The target is a Mesangiospermae (S)-ureidoglycine aminohydrolase cupin domain-containing protein.

Target sequence: MATITMTPPWSSFSMKSSSREHKNSGSCSRLCQSIKAMRIEKPLEELYNVRVERNVSKERLAELGVSKWSVWKTGKCKLPWDWHVDQLVYIEEGEVRVVPEGSERFMRFVAGDLVRYPKWFEADLWFNDFYQERYKFRAYGDD

Starting antibody Fv, numbered sequentially along each chain: VH: QITLKESGPTLVKPTQTLTLTCTFSGFSLWDNDDTFSWIRQPPGKALEWLASIDDDDSKFYNPSLKSRLTVTKDTSKNQVVLTMTNMDPVDTATYYCAREEFFTFEYWGQGTLVTVSS VL: DIQMTQSPSSLSTSVGDRVTITCRASQDIDIDLAWYQQKPGKAPKLLIYDASKLQSGVASRFSGSGSGTDFTFTISSLQPEDVATYFCQQSYTLLYTFGQGTKLEIK

Predicted starting complex, target first:
Amino acid sequence: MATITMTPPWSSFSMKSSSREHKNSGSCSRLCQSIKAMRIEKPLEELYNVRVERNVSKERLAELGVSKWSVWKTGKCKLPWDWHVDQLVYIEEGEVRVVPEGSERFMRFVAGDLVRYPKWFEADLWFNDFYQERYKFRAYGDD
Amino acid sequence: QITLKESGPTLVKPTQTLTLTCTFSGFSLWDNDDTFSWIRQPPGKALEWLASIDDDDSKFYNPSLKSRLTVTKDTSKNQVVLTMTNMDPVDTATYYCAREEFFTFEYWGQGTLVTVSS
Amino acid sequence: DIQMTQSPSSLSTSVGDRVTITCRASQDIDIDLAWYQQKPGKAPKLLIYDASKLQSGVASRFSGSGSGTDFTFTISSLQPEDVATYFCQQSYTLLYTFGQGTKLEIK
């Protein structure tokens, strides 16, 4: 069972995982690029099973109980991250750019977006200014 | 305050291997947000991105030059090293070390001109 | 590979004039474009990112606009210190490419 103890990036900001790497950038780049090129007609989110709802309504937020979710904030930084459980994120302010492990592209999520990061997703998160989100980890068996 | 400085030979013969070193200071490697890049500019021509290396030693290479390039980082010496094999006169350029911030290059070294000729 | 094409290749105009430079991408790059200034013998300086956002410490006479494939860089009132070559850069992919530059001179 994946643990729900994965800390928000802000609360563990001083700790960085050196085990999360873009390990295939040199050794299989032509094959990886061909695979990405064949799938680039799809949104990058779809390739990595990251779900996004844009411009989420107040009614939807109330239904999900987002006002009771935990808050996380950051400024300009880059954070490597591994998801060991699914995470729901509602972005209140700012922008994140998410570079999946092995990708030469990024996903962009902005204020008003509701994002679901899947278990075992690995990425670098990039922030260029103030960013605030509300988040909820989905325990094993939640749906 | 971030500084970067390129060093290495200014004259290289065709077929030789170029090794350039970028020495950097003014930031903490412990913050794990350092991506360094090598970018070159032939005289009178466009900039060309060559390679990048980030804080966790992930490496990215310009596909057209990939077989000739190697980038490494030595955090104990605050250095990033570019190696480029089989140099040719068309590789004559000013070579820059730069730090990437949010997908752009805010901090650059002064550049070093490398001339490839017999 | 995303090709960036600038126009014009060179431009000569007067102090106080409005300067417009364009950059065209070979494919849709959303707003993932930056503009740089490079003075002779110097490294580039970042002016604009995300097509239209002014980098900290950059004079407000510089601006950018556009999305998709067509982008415009503007100097609202040319100053003597703006003599330089200007480059665009795409960041839609991490395989960055640059425009060939526009050389700006004062007549």
């Amino acid at each position: 069972m994946a643990t729900i103890t994965m800390t928000p990036p802000w609360s563990s900001f001083s700790m960085k995982s050196s085990s999360r790497e873009h390990k295939n950038s040199g050794s299989c780049s032509r094959l990886c690029q061909s695979i990405k090129a064949m799938r680039i007609e799809k949104p990058l989110e779809e390739l990595y099973n990251v779900r996004v709802e844009r411009n989420v309504s107040k009614e939807r937020l109330a239904e999900l109980g987002v006002s009771k979710w935990s808050v996380w904030k950051t400024g300009k930084c880059k954070l490597p991250w591994d998801w060991h459980v699914d995470q729901l994120v509602y972005i209140e302010e700012g922008e994140v750019r998410v570079v999946p492990e092995g990708s030469e592209r990024f996903m962009r999520f902005v204020a008003g977006d509701l994002v679901r990061y899947p278990k075992w997703f690995e990425a670098d998160l990039w922030f260029n200014d103030f960013y605030q989100e509300r988040y909820k980890f989905r325990a094993y068996g939640d749906d | 305050q971030i500084t970067l400085k390129e060093s290495g030979p200014t004259l290289v013969k065709p077929t030789q291997t170029l090794t350039l070193t970028c020495t950097f200071s003014g930031f903490s490697l412990w913050d794990n947000d350092d991506t360094f890049s090598w970018i070159r500019q032939p005289p009178g021509k466009a900039l060309e991105w060559l390679a990048s290396i980030d804080d966790d030693d992930s490496k990215f290479y310009n596909p057209s030059l990939k077989s000739r390039l190697t980038v490494t980082k030595d955090t104990s010496k605050n250095q990033v090293v570019l190696t480029m094999t089989n140099m040719d006169p068309v590789d004559t350029a000013t070579y820059y070390c730069a730090r990437e911030e949010f997908f752009t290059f805010e901090y650059w070294g002064q550049g070093t001109l490398v001339t490839v000729s017999s | 590979d995303i090709q960036m094409t600038q126009s014009p290749s060179s431009l000569s105009t007067s102090v106080g004039d409005r300067v417009t430079i364009t950059c065209r991408a070979s494919q849709d790059i959303d707003i993932d474009l930056a503009w740089y200034q490079q003075k002779p013998g110097k490294a580039p300086k970042l002016l604009i990112y995300d097509a239209s956002k002014l980098q900290s410490g950059v004079a407000s006479r510089f601006s950018g606009s556009g999305s998709g494939t067509d982008f415009t860089f503007t100097i609202s009132s040319l100053q003597p210190e703006d003599v330089a070559t200007y480059f665009c850069q795409q960041s839609y992919t991490l395989l960055y490419t640059f425009g060939q530059g526009t050389k700006l001179e004062i007549k």

All structures and binding effects described here are computed and have not been checked by experiment.

## Step 1: VH 33 and VL 94

Combining VH D33E with VL L94I gives a far poorer predicted binder. In the starting baseline, VH Asp33 only grazes target Lys78, while VL Leu94 rests against target Glu104 and shares a backbone hydrogen bond with it. Isoleucine branches nearer the backbone and might disturb that fit, but the variant has no reliable pose, so the cause stays open.

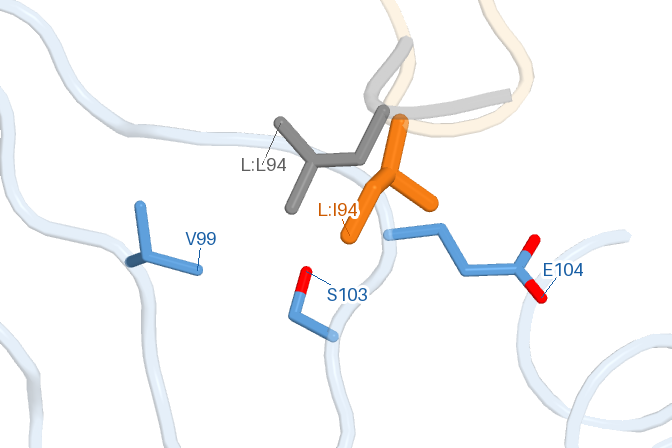
VL L94I laid onto the baseline pose, with the old side chain gray, the new one orange and target Val99, Ser103 and Glu104 blue. Here and below, any dashes link polar atoms that lie close in one sampled model; the text counts only contacts that most of the models share.

## Step 2: VH 33 and 103

VH D33F with VH F103I is strongly disfavored by the calculation. VH Phe103, in CDR-H3, lies against target Arg97, Val99, Phe106 and Trp126, a largely hydrophobic patch suited to an aromatic ring. Isoleucine is hydrophobic but lacks that flat face. The variant cannot be placed confidently, and added bulk at VH 33 may also matter.

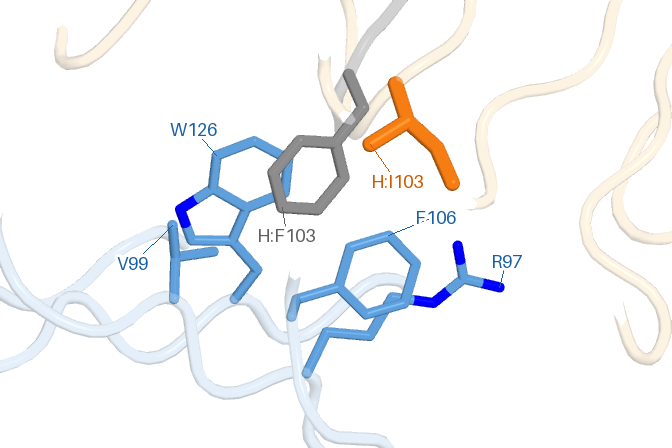
VH F103I beside target Arg97, Val99, Phe106 and Trp126.

## Step 3: VH 103 and VL 53

The predicted effect of VH F103V with VL K53H is strongly negative, and again no dependable pose emerges. VL Lys53 has no lasting target contact to lose, so suspicion falls on valine, which is probably too small to replace the VH Phe103 ring.

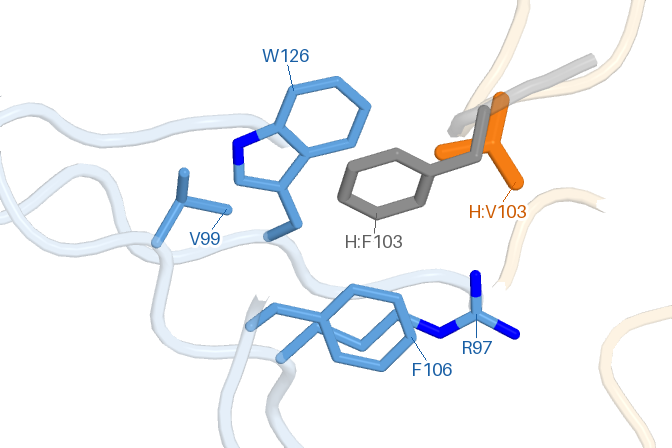
VH F103V with target Arg97, Val99, Phe106 and Trp126.

## Step 4: VH 103 and VL 91

VH F103D with VL S91L is predicted to be very harmful. Aspartate would bring a charge to the hydrophobic patch, while leucine adds bulk where VL Ser91 just brushes target Phe106. Without a trustworthy pose, neither explanation can be confirmed. The starting design remains the baseline.

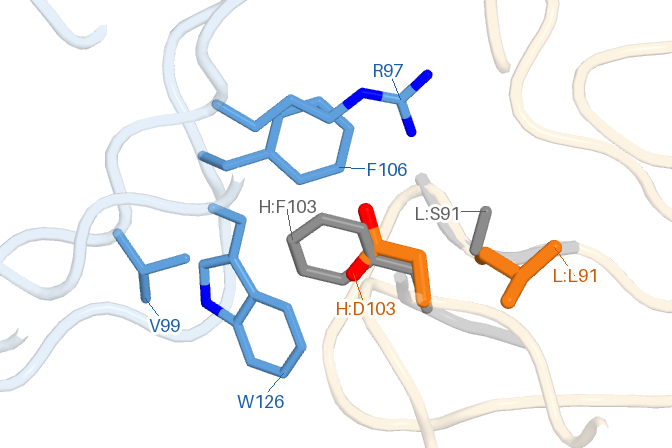
VH F103D and VL S91L laid onto the baseline pose, near target Arg97, Val99, Phe106 and Trp126.

## Step 5: VH 56 and 58

With VH D56S and VH S58K, both in CDR-H2, the design is expected to be a much stronger binder and becomes the baseline. VH Asp56 sits near the like charge of target Asp124; serine removes that charge and makes no steady contact. VH Lys58 replaces an unengaged serine and forms salt bridges with target Glu101 and Asp124.

The pose also shifts, bringing VH Trp30 against target Lys76 and VH Asp33 against target Trp126. Better charge matching is a plausible explanation, though this step cannot separate the two mutations.

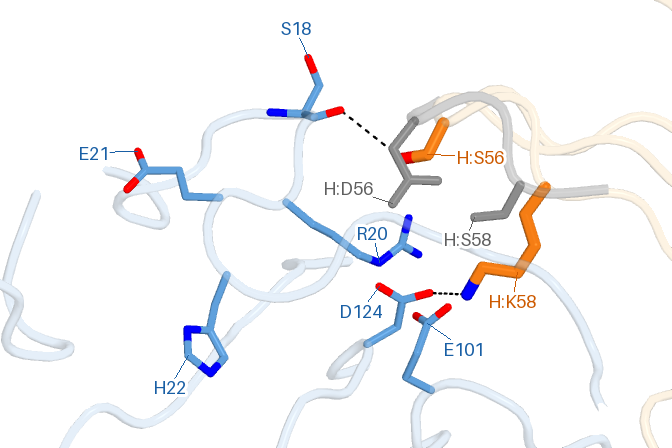
VH S58K and D56S with target Ser18, Arg20, Glu21, His22, Glu101 and Asp124.

## Step 6: VH 54

VH D54W alone yields a better predicted binder and is carried forward. VH Asp54 forms a salt bridge with target Lys78 but also lies near the acidic Asp124. Tryptophan gives up the bridge and spreads over target Lys78, Val99, Asp124 and Trp126, while VH Thr35 replaces VH Asp33 against Trp126. Broad packing and relief of repulsion appear to outweigh the lost ion pair.

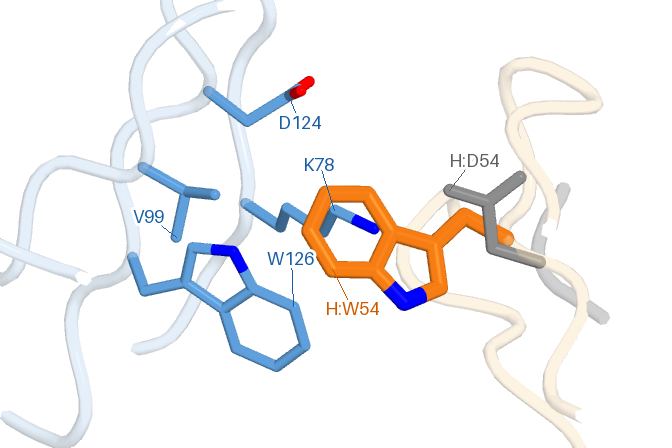
VH D54W among target Lys78, Val99, Asp124 and Trp126.

## Step 7: VH 102 and 103

The calculation strongly disfavors VH F102Y with VH F103N. VH Tyr102 keeps the old ring's contacts and adds hydrogen bonds to target Glu95 and Arg97. VH Asn103 hydrogen-bonds to Arg97 and still touches target Trp126, but no longer packs against Arg97, Val99 or Phe106. VH Thr35 and Trp54 also lose some packing. The new polar contacts apparently cannot repay the lost hydrophobic cover, and both mutations are dropped.

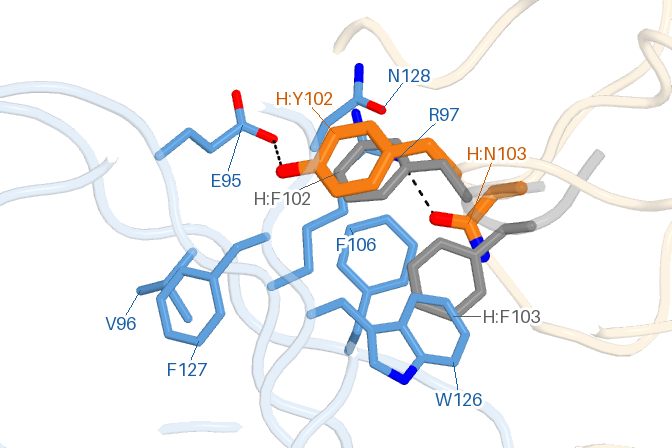
VH F102Y and F103N with target Glu95, Val96, Arg97, Phe106, Trp126, Phe127 and Asn128.

## Step 8: VH 30 and 100

VH W30S with VH E100N is predicted to be harmless but brings no gain, so the baseline stands. VH Trp30 has no steady contact in this baseline, and VH Glu100 only skims target Trp126. Neither replacement engages the target. Packing of VH Thr35 against target Trp126 and VL Tyr92 against target Arg105 also disappears, at little apparent cost.

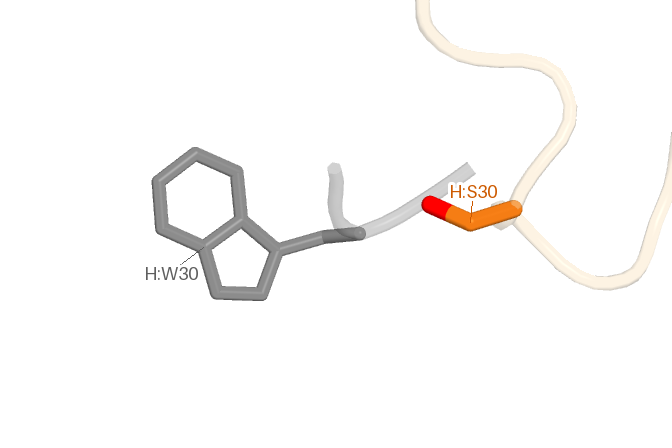
VH W30S, with the old binder laid onto the new pose and no target residue close enough to draw.

## Step 9: VH 100 and VL 92

The predicted effect of VH E100L with VL Y92E is neutral, and neither is kept. VH Leu100 packs more fully against target Trp126, whereas VL Glu92 loses the tyrosine's hydrogen bond and packing with target Arg105. VH Thr35 and Trp54 lose some packing too. Gains and losses may cancel, or each may be small.

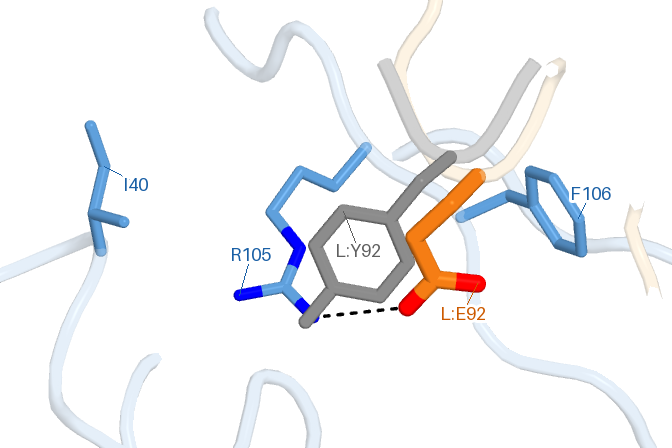
VL Y92E near target Ile40, Arg105 and Phe106.

## Step 10: VH 54 and 104

VH W54D with VH T104N makes a poorer predicted binder and is set aside. Aspartate regains its salt bridge with target Lys78, but sacrifices the ring's packing and again faces target Asp124. Neither residue at VH 104 holds a target contact, so the reversal at VH 54 is the likelier cause, in agreement with step 6.

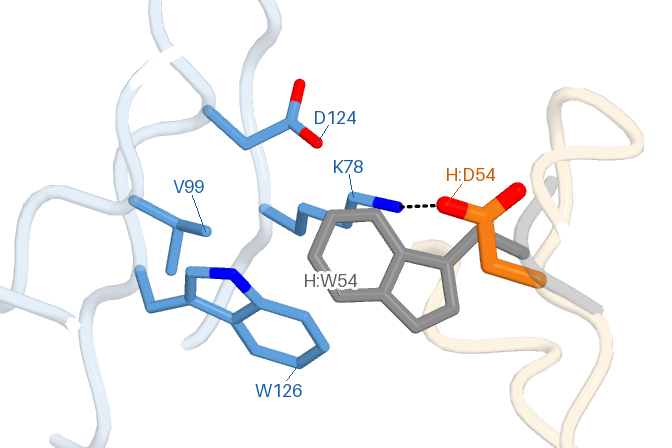
VH W54D beside target Lys78, Val99, Asp124 and Trp126.

## Step 11: VH 32 and VL 32

Together, VH N32F and VL D32E are predicted to be harmful, leaving the baseline unchanged. VH 32 makes only glancing contact before and after. VL Glu32 retains the aspartate's packing against target Phe106 and salt bridge with Arg108, and adds a bridge to target Arg97. The contacts do not explain the decline.

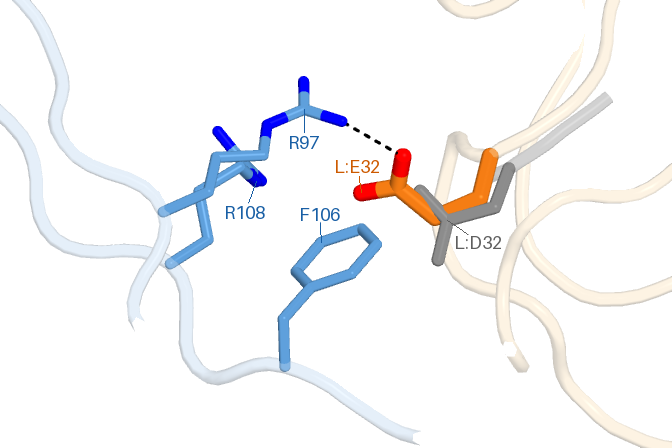
VL D32E with target Arg97, Phe106 and Arg108.

## Step 12: VH 60 and 102

VH F60R with VH F102W is favored by the calculation, and both enter the baseline. VH Arg60 trades packing against target Glu104 for a hydrogen bond to the backbone of target Ser103. VH Trp102 still lies against target Arg97, Trp126, Phe127 and Asn128, and its larger ring also reaches Glu95. Either mutation could account for the gain, which comes despite VH Thr35 slipping off target Trp126.

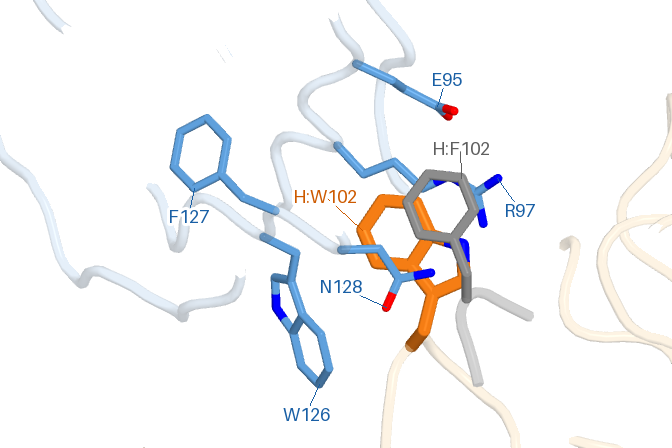
VH F102W against target Glu95, Arg97, Trp126, Phe127 and Asn128.

## Step 13: VH 102

With VH W102F alone, the design is expected to be a weaker binder. Phenylalanine keeps the other contacts but falls short of target Glu95. Because VH Arg60 is unchanged, this reversal isolates a benefit from tryptophan, probably its wider reach. VH Trp102 stays.

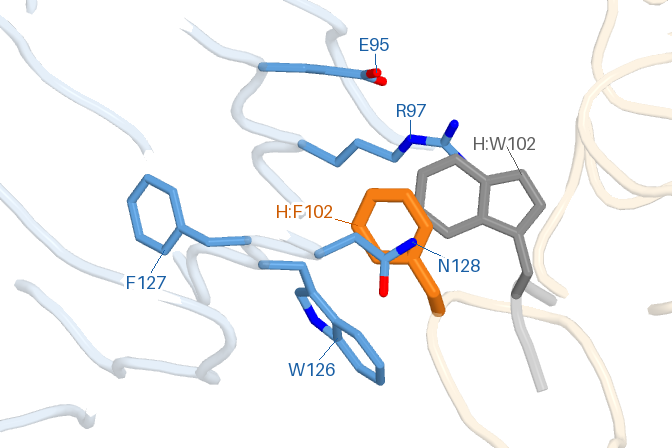
VH W102F with target Glu95, Arg97, Trp126, Phe127 and Asn128.

## Step 14: VH 58

VH K58N is neither favored nor disfavored by the calculation, so lysine is retained. Asparagine loses the salt bridges to target Glu101 and Asp124 and only brushes the latter. Meanwhile, VH Thr35 exchanges its hydrogen bond to target Lys78 for packing against Trp126. The bridges seem dispensable in this background, hinting that removal of VH Asp56 matters in step 5, although D56S is never tested alone.

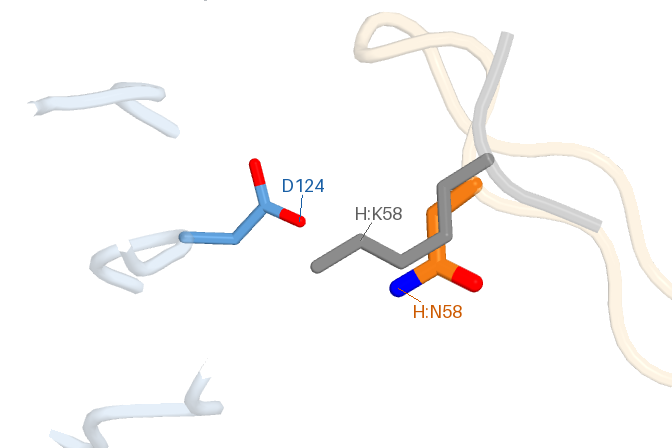
VH K58N near target Asp124, with the old binder laid onto the new pose.

## The resulting design

The best design overall is the baseline from step 12, a far better predicted binder than the start. It carries VH D54W, D56S, S58K, F60R and F102W, with VL unchanged.

Final sequence: VH: QITLKESGPTLVKPTQTLTLTCTFSGFSLWDNDDTFSWIRQPPGKALEWLASIWDSDKKRYNPSLKSRLTVTKDTSKNQVVLTMTNMDPVDTATYYCAREEWFTFEYWGQGTLVTVSS VL: DIQMTQSPSSLSTSVGDRVTITCRASQDIDIDLAWYQQKPGKAPKLLIYDASKLQSGVASRFSGSGSGTDFTFTISSLQPEDVATYFCQQSYTLLYTFGQGTKLEIK

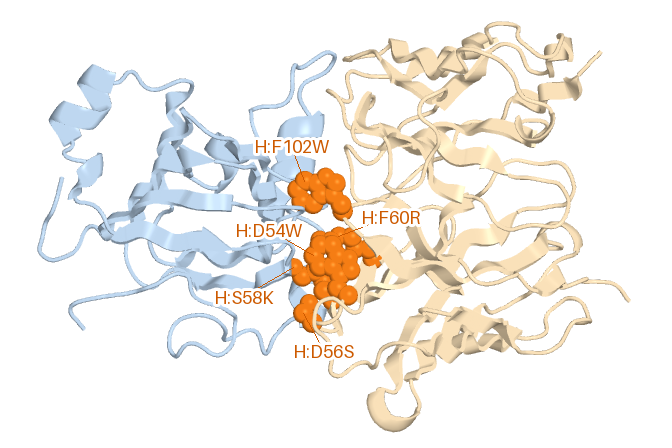
The whole final complex, with the target pale blue, the binder pale orange and side chains that differ from the start as orange spheres.

## What the target wants

The predictions favor aromatic side chains around the target's strand residues Arg97, Val99 and Trp126: tryptophan at VH 54 and 102, and phenylalanine at VH 103. Single mutations support both tryptophans. Every variant lacking VH Phe103 is strongly disfavored, though each carries a second mutation.

Around this core, the favored model pairs VH Glu101 with target Lys76, VL Asp30 and Asp32 with target Arg108, and VL Asp50 with target Arg97. VL Tyr92, Leu94 and Leu95 and VH Arg60 meet the target loop from Ser103 to Arg105, although their individual contributions are unresolved. VH 30, 58 and 100 and VL 92 tolerate the replacements tried.

The calculations argue against aspartate at VH 54, and probably VH 56, near target Asp124. They also argue against giving up a core aromatic ring, even when its replacement offers a hydrogen bond or salt bridge.